# Shaping a nanobody against rice thioredoxin Y

A tyrosine sits on the helix just past the catalytic cysteines of rice chloroplastic thioredoxin Y, offering a binder an aromatic ring to lean on and a hydroxyl to hydrogen bond with. Our target is the thioredoxin domain of this protein, from Oryza sativa subsp. japonica, and our binder is a 118-residue nanobody.

Target sequence: VQAKKQTFSSFDELLEKSEKPVLVDFYATWCGPCQYMVPILQEVSEKLGDKIQVVKIDTEKYTSIANRYQIEALPTFIIFKNGKPCHRFEGALPANQLIQQIESALE

Starting nanobody: EVQLVESGGGLVQPGGSLTLSCAASGFSIETYFMAWYRQAPGKKRELVAGILPDGSIGYMDSVKGRFTISRDNAKNSVYLQMNSLRAEDTAVYYCAAEHLRRPGLQYWGQGTLVTVSS

Predicted structure:
């Protein structure tokens, strides 16, 4: 019980304390398009380096967080800047399009 | 009626090749994430390759460079060319169509067995 409550509080703290934008990947382990994105996220994270922090949230483990952000499609990506959601998009996409979404939000 | 039918599985020696086919009926594959999965005995089913509606392709690392997914919208079919086959590729291979915006809306074939053995 304690770990799950601390995890929810730790997510809010991570978003508020992060000095760089946070890309949050809302996923489920049974979701094929989510699995498709795994190597793509790794590639994009390597290319963008320290410009963005990537966080993954298993929507079946963290249902309260998923409900707060009204996650209805998988995967759903939300980019946070200064603790606030500033960009949101849904569905699997190739690496170049993911980079475009991230760079648009970094402007 | 929606249907996905796989074919092309069989017994092959290590280093050999097979082409799997998946014929879809009852819907257009053009607007779906089309994918091949495999399930080895005693293991969880895992994504092998996927192709997005815009034609973008992804592979699991262990098959990259050896397998090629493709589709033919005119024939409403998806293919998996498997080269340089290894014993660990032995599995039942499944074709799937998955809706990108409605999680859980999936269509599956019955599977085709690929056995790689000397």
């Amino acid at each position: 019980v304690q770990a799950k409550k601390q995890t929810f509080s730790s997510f809010d703290e991570l978003l508020e304390k992060s000095e760089k934008p946070v890309l949050v990947d809302f996923y489920a382990t049974w979701c094929g398009p989510c699995q498709y994105m795994v190597p793509i996220l790794q590639e994009v994270s390597e290319k963008l380096g320290d410009k963005i922090q990537v966080v993954k949230i298993d929507t079946e483990k963290y249902t309260s967080i998923a409900n707060r952000y009204q996650i209805e499609a998988l995967p759903t990506f939300i980019i946070f800047k200064n603790g606030k959601p500033c960009h949101r998009f849904e569905g699997a996409l190739p690496a170049n399009q993911l980079i475009q979404q991230i760079e648009s939000a970094l402007e | 009626e929606v249907q996905l039918v796989e074919s092309g599985g069989g017994l092959v020696q290590p280093g050999g090749s097979l082409t799997l086919s998946c014929a879809a009926s009852g819907f257009s594959i053009e607007t779906y994430f089309m994918a091949w999965y495999r399930q080895a005995p005693g293991k969880k089913r895992e994504l092998v390759a996927g192709i997005l509606p815009d034609g973008s392709i992804g592979y699991m690392d262990s098959v990259k460079g050896r397998f090629t997914i493709s589709r033919d919208n005119a024939k409403n079919s998806v293919y998996l060319q498997m080269n340089s086959l290894r014993a660990e590729d032995t599995a039942v291979y499944y074709c799937a169509a998955e809706h990108l915006r409605r999680p859980g809306l999936q269509y599956w074939g019955q599977g085709t067995l690929v056995t790689v053995s000397s």

Nothing here is measured: all structures and outcomes are computed predictions. Residues are numbered sequentially along each chain, without an antibody numbering scheme.

In the starting model, that tyrosine, the target's Tyr36, meets the binder's Phe33 in CDR1, Leu47 in the framework, and Leu52 and Ser56 in CDR2. CDR3 lies against the target's Trp30, Gly32 and Pro33 and the loop carrying Ala73 and Leu74. Each mutant is made from, and compared with, the best design so far, which we call the baseline.

## 1. Gly50 to Ile

The binder's Gly50, in CDR2, only grazes the target's Tyr36. With Ile here, the binder is predicted to hold the target less firmly, so Gly stays. The mutant has no reliable pose, but a branched side chain may need room that glycine does not.

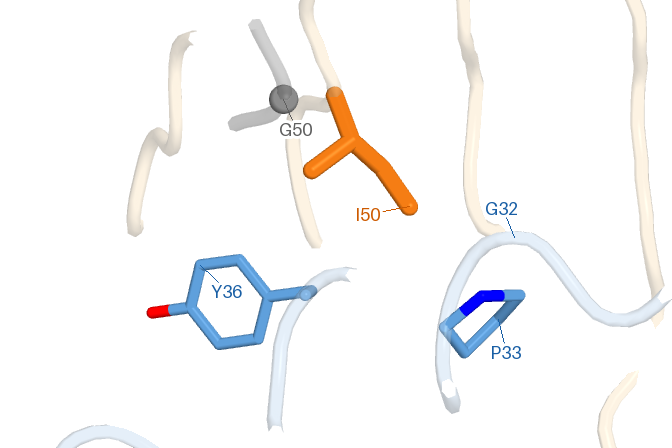
Gly50 to Ile near the target's Gly32, Pro33 and Tyr36, with the old residue in gray, the new one in orange and the target's residues in blue. These views use one predicted model apiece and draw its polar contacts as dashes; only those that persist from model to model count as bonds in the text.

## 2. Gly58 to Gln

The binder's Gly58, also in CDR2, makes similarly faint contact with the target's Tyr36. The prediction flags Gln as a possible affinity gain, and this mutant becomes the baseline.

Gln58 lies against the target's Tyr36, Pro39 and Ile40. Elsewhere, the binder's Leu52 reaches the target's Pro94, and the backbone of its Ile57 gains a hydrogen bond to Tyr36. The long side chain probably covers helix surface that glycine leaves bare.

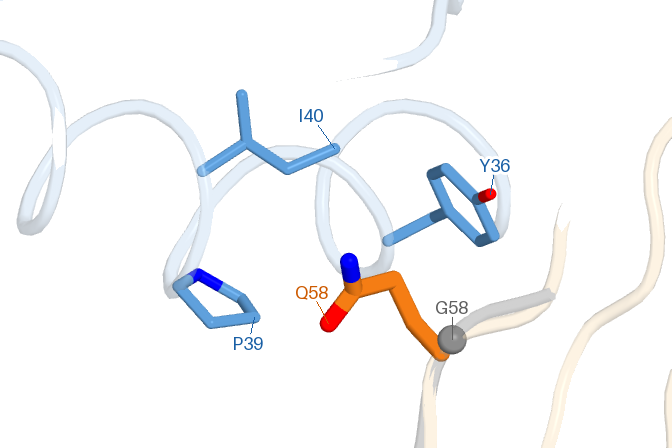
Gly58 to Gln beside the target's Tyr36, Pro39 and Ile40.

## 3. Phe33 to Tyr

The binder's Phe33 rests on the target's Gly32, Pro33 and Tyr36, and Tyr adds a hydroxyl to its ring. With this mutation, predicted affinity falls sharply, and the baseline keeps Phe. No trustworthy complex emerges. The ring's tip may sit where a hydroxyl finds neither space nor a partner.

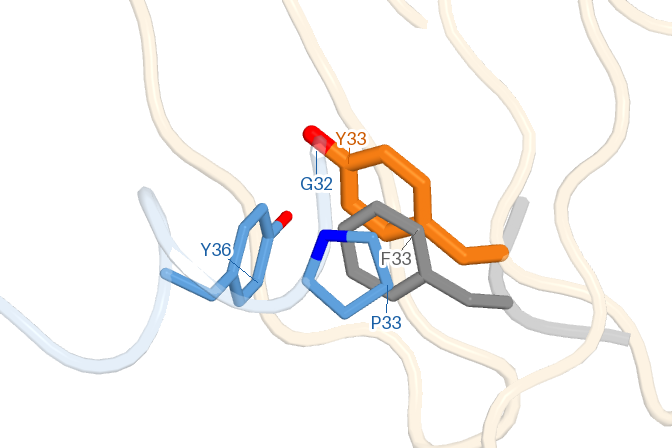
Phe33 to Tyr with the target's Gly32, Pro33 and Tyr36.

## 4. Ser56 to Lys

In CDR2, Ser56 touches the target's Pro94 and hydrogen bonds through its backbone to Tyr36. With Lys, the modelled binder holds the target far less firmly, so Ser remains. The pose is too uncertain to show why, though a long, charged side chain could disturb the turn that presents this backbone.

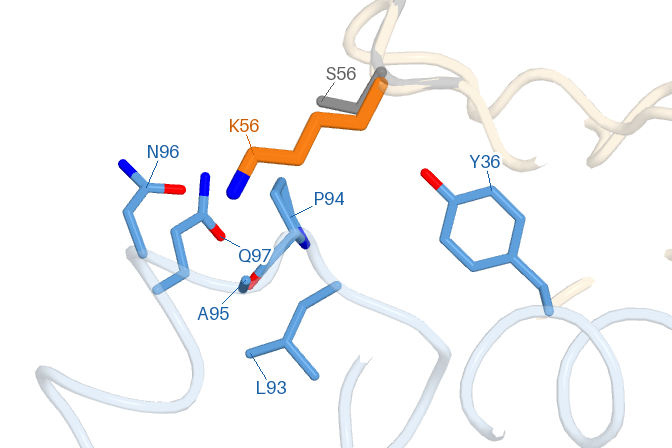
Ser56 to Lys, laid onto the baseline's pose, with the target's Tyr36, Leu93, Pro94, Ala95, Asn96 and Gln97.

## 5. Gly50 to Asn

This mutation puts a compact polar side chain where the binder's Gly50 brushes the target's Tyr36. Asn is flagged for a large predicted loss of affinity and is not kept. The binder cannot be placed with confidence. Since polar Asn and hydrophobic Ile both lose to Gly, size looks a likelier cause than polarity.

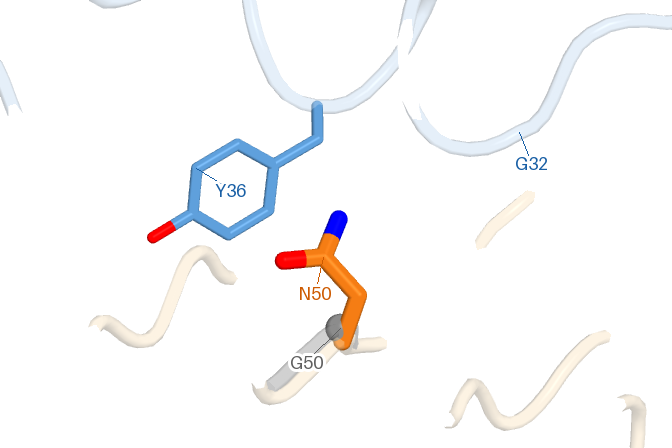
Gly50 to Asn, laid onto the baseline's pose, with the target's Gly32 and Tyr36.

## 6. Phe33 to His

His offers a smaller, more polar ring where the binder's Phe33 covers the target's Gly32, Pro33 and Tyr36. Computed affinity drops steeply, leaving the baseline unchanged. There is no dependable pose to inspect, but Tyr and His both add polarity, which this patch may tolerate poorly.

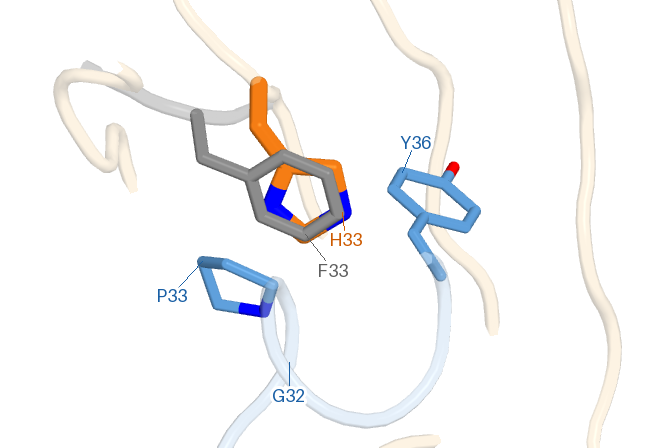
Phe33 to His with the target's Gly32, Pro33 and Tyr36.

## 7. Gln58 to Asn

The binder's Gln58 spans the target's Tyr36, Pro39 and Ile40, and Asn carries the same amide on a shorter stalk. With Asn, the binder is expected to grip less firmly, so Gln stays.

Asn58 still touches Tyr36 and forms a hydrogen bond to its backbone, but it gives up Pro39 and Ile40. The binder's Leu52 also loses the target's Pro94. Reach along the helix seems to be worth more than the new bond.

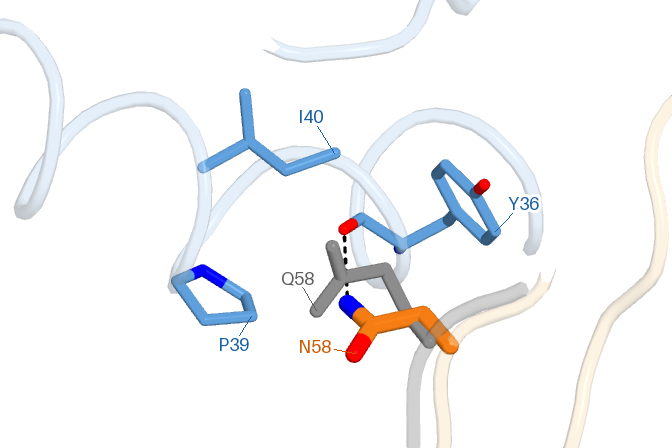
Gln58 to Asn beside the target's Tyr36, Pro39 and Ile40.

## 8. Phe33 to Trp

Trp enlarges the ring that the binder's Phe33 sets against the target's Gly32, Pro33 and Tyr36. The prediction flags a possible large loss of affinity, and Phe is retained. No convincing bound arrangement appears. The indole may be too bulky, and like Tyr and His it brings a polar group.

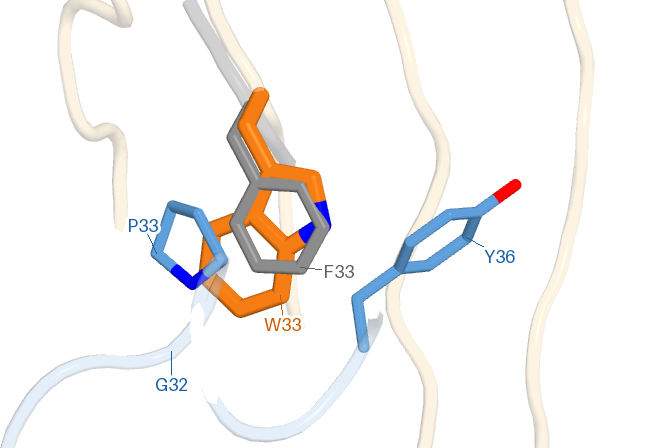
Phe33 to Trp with the target's Gly32, Pro33 and Tyr36.

## 9. Pro103 to Ile

In the current baseline, Pro103 of CDR3 sits against the target's Glu72, Ala73 and Leu74. With Ile, predicted affinity rises, and the mutation joins Gln58 in the baseline.

Ile103 keeps those neighbours and adds the target's Trp30 and Ile71. The broader contact may help, as may freeing the binder's backbone from proline's ring.

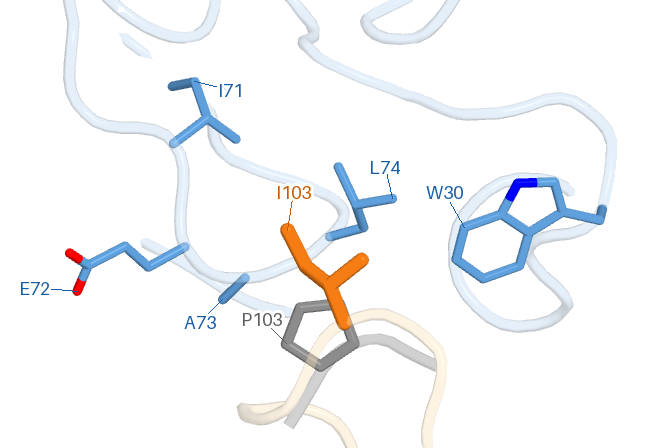
Pro103 to Ile among the target's Trp30, Ile71, Glu72, Ala73 and Leu74.

## 10. Gly50 to Leu

The binder's Gly50 still just skims the target's Tyr36, and Leu branches farther from the backbone than Ile does. With Leu, the binder is predicted to hold on much more weakly, so Gly stays. The pose is unresolved, but moving the branch outward apparently does not relieve the suspected crowding.

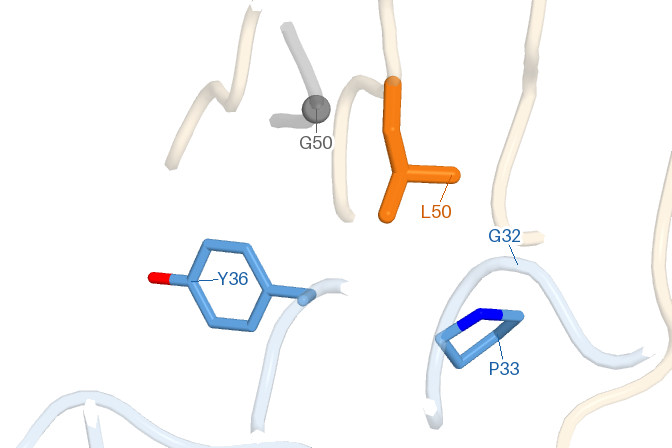
Gly50 to Leu near the target's Gly32, Pro33 and Tyr36.

## 11. Ile57 to Pro

Ile57, in CDR2, hydrogen bonds through its backbone to the target's Tyr36. Pro is flagged for a predicted affinity gain and is carried into the baseline.

Pro57 loses that bond and makes only glancing contact with Tyr36, so the contacts do not explain the result. One possibility is that proline stiffens CDR2 in a shape that suits its neighbours, Ser56 and Gln58.

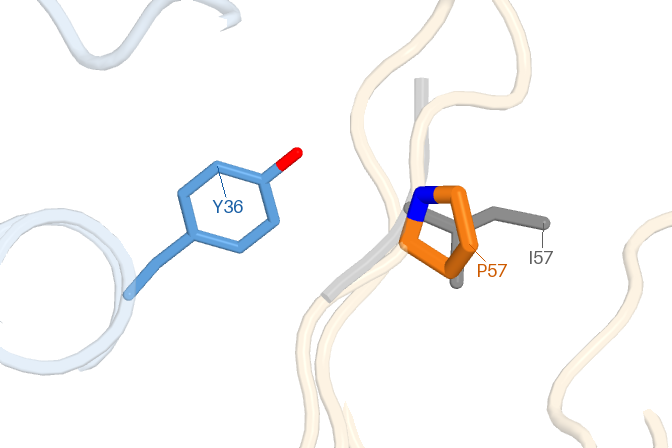
Ile57 to Pro beside the target's Tyr36.

## 12. Glu98 to Asp

Glu98, in CDR3, hydrogen bonds to the backbone of the target's Gly32 and leans on Pro33. With Asp, modelled affinity falls, and the baseline keeps Glu.

Asp98 still meets Pro33, but the hydrogen bond is gone. The charge is the same, so the shorter side chain probably just fails to reach.

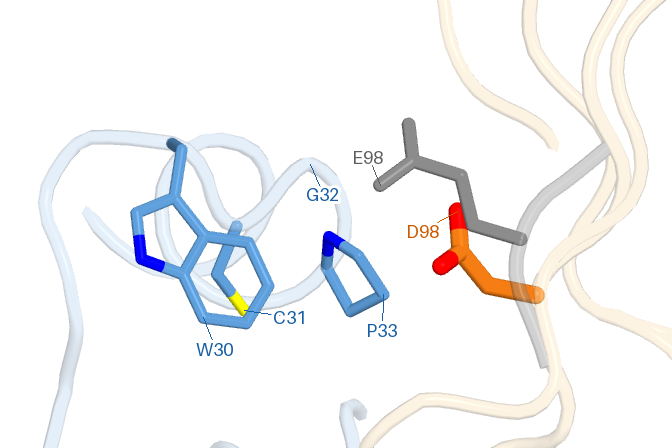
Glu98 to Asp with the target's Trp30, Cys31, Gly32 and Pro33.

## 13. Gly50 to Met

Met brings a flexible, unbranched chain to the spot where the binder's Gly50 lightly meets the target's Tyr36. The predicted hold on the target is far weaker, and the mutant is set aside. It yields no credible pose, which suggests that flexibility cannot make up for added volume here.

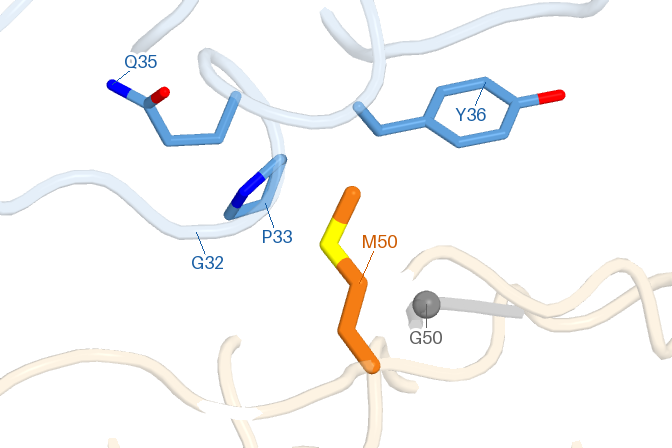
Gly50 to Met near the target's Gly32, Pro33, Gln35 and Tyr36.

## 14. Ile103 to Ala

The binder's Ile103 now contacts the target's Trp30, Glu72, Ala73 and Leu74, and Ala trims it to a methyl group. The prediction flags a possible affinity gain, so Ala replaces Ile in the baseline.

Ala103 lets go of Trp30, stays against Ala73 and Leu74, and forms a backbone-to-backbone hydrogen bond with Glu72. Both Ile and Ala lift proline's constraints, and the smaller side chain may also let the two backbones draw closer.

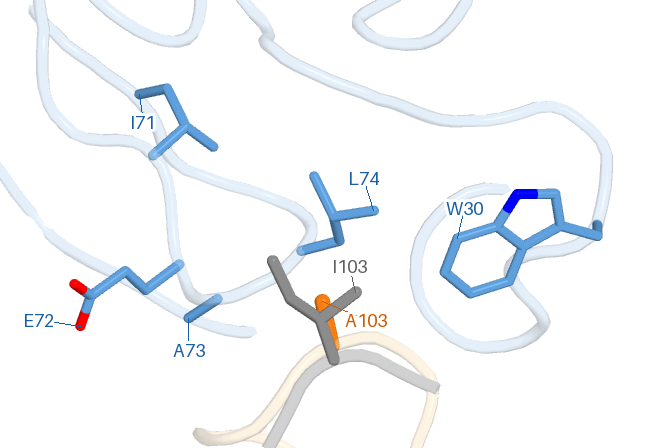
Ile103 to Ala among the target's Trp30, Ile71, Glu72, Ala73 and Leu74.

## 15. Gly50 to Leu

Leu returns in a baseline that now has Pro57 and Ala103, with the binder's Gly50 still at the edge of the target's Tyr36. Expected affinity falls a long way, and Gly is kept. Again the binder has no secure placement, so the intervening mutations do not seem to have made room.

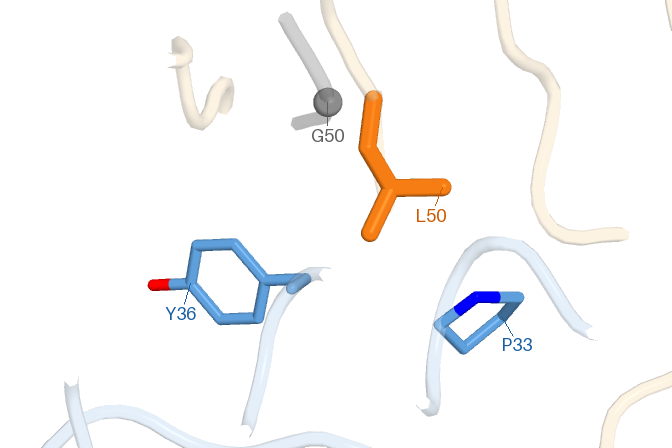
Gly50 to Leu near the target's Pro33 and Tyr36.

## 16. Leu100 to Ile

Leu100, in CDR3, presses on the target's Pro33. With its isomer Ile, the binder is predicted to hold the target less tightly, so Leu remains.

Ile100 merely brushes the target's Pro33, Leu74, Gly91 and Ala92, and the binder's Ala103 loses its backbone bond to Glu72. Branching nearer the backbone may both loosen the local fit and shift the loop.

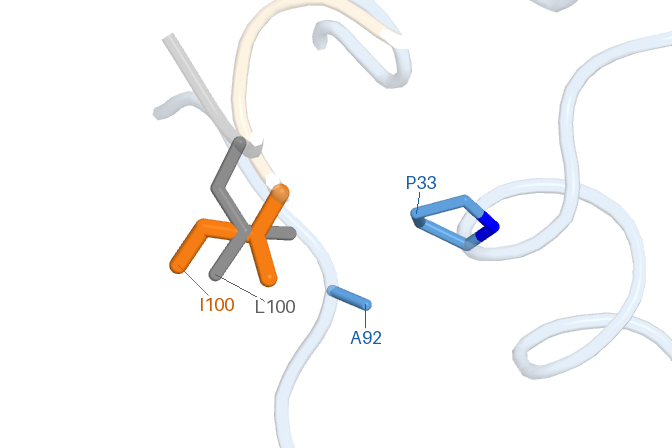
Leu100 to Ile with the target's Pro33 and Ala92.

## 17. Gly104 to Met

Gly104, in CDR3, has only marginal contact with the target's Trp30. Met is flagged for a predicted affinity loss and is not carried forward.

The binder's Met104 and Ala103 both settle against Trp30, but Ala103 loses its contact with the target's Ala73 and its backbone bond to Glu72. Leaning toward the tryptophan appears to cost CDR3 a more useful attachment.

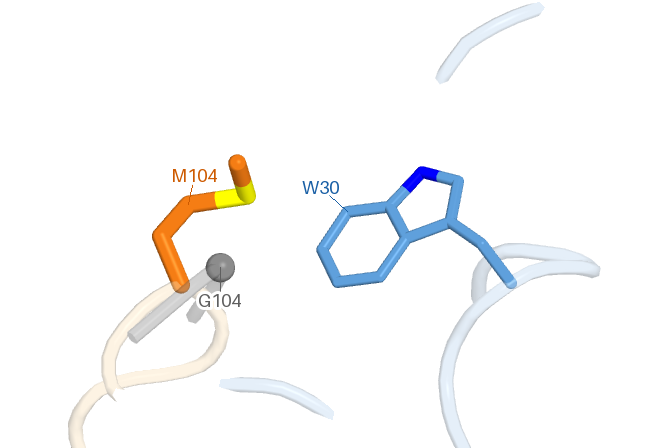
Gly104 to Met beside the target's Trp30.

## The best design

The best design in the series is mutant 14: EVQLVESGGGLVQPGGSLTLSCAASGFSIETYFMAWYRQAPGKKRELVAGILPDGSPQYMDSVKGRFTISRDNAKNSVYLQMNSLRAEDTAVYYCAAEHLRRAGLQYWGQGTLVTVSS

It differs from the start by Ile57 to Pro, Gly58 to Gln and Pro103 to Ala. Its predicted binding is far better than the starting nanobody's, and its interface is modelled with confidence.

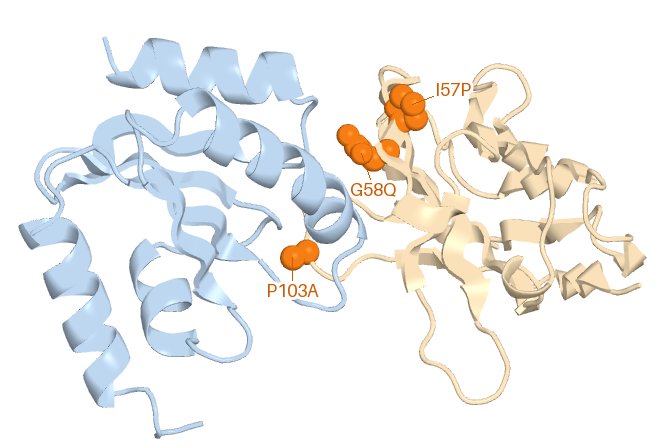
The whole final complex, with the target in pale blue, the binder in pale orange and the side chains that differ from the start as orange spheres.

## What this target wants from a binder

Around the target's Tyr36, the predictions favor a close fit. Binder position 33 wants Phe over the target's Gly32, Pro33 and Tyr36, and position 58 wants the reach of Gln toward Pro39 and Ile40. The binder's small Ser56 supplies a backbone hydrogen bond to Tyr36, with Pro preferred to Ile beside it. The binder's Leu52 bridges Tyr36 and the target's Ala92 to Pro94 loop, while its Leu47 rests on the target's Gln35, though neither leucine is varied here.

In CDR3, the predictions favor Glu at 98, long enough to reach the backbone of the target's Gly32, and Leu at 100 against Pro33. At 103 they favor a small Ala that pairs its backbone with the target's Glu72, followed by Gly at 104.

The changes to avoid, on these predictions, are added bulk at binder position 50, larger or more polar rings at 33, Lys at 56, and shorter side chains at 58 and 98. Be wary, too, of CDR3 mutations that touch more of the target at the expense of the backbone bond to its Glu72.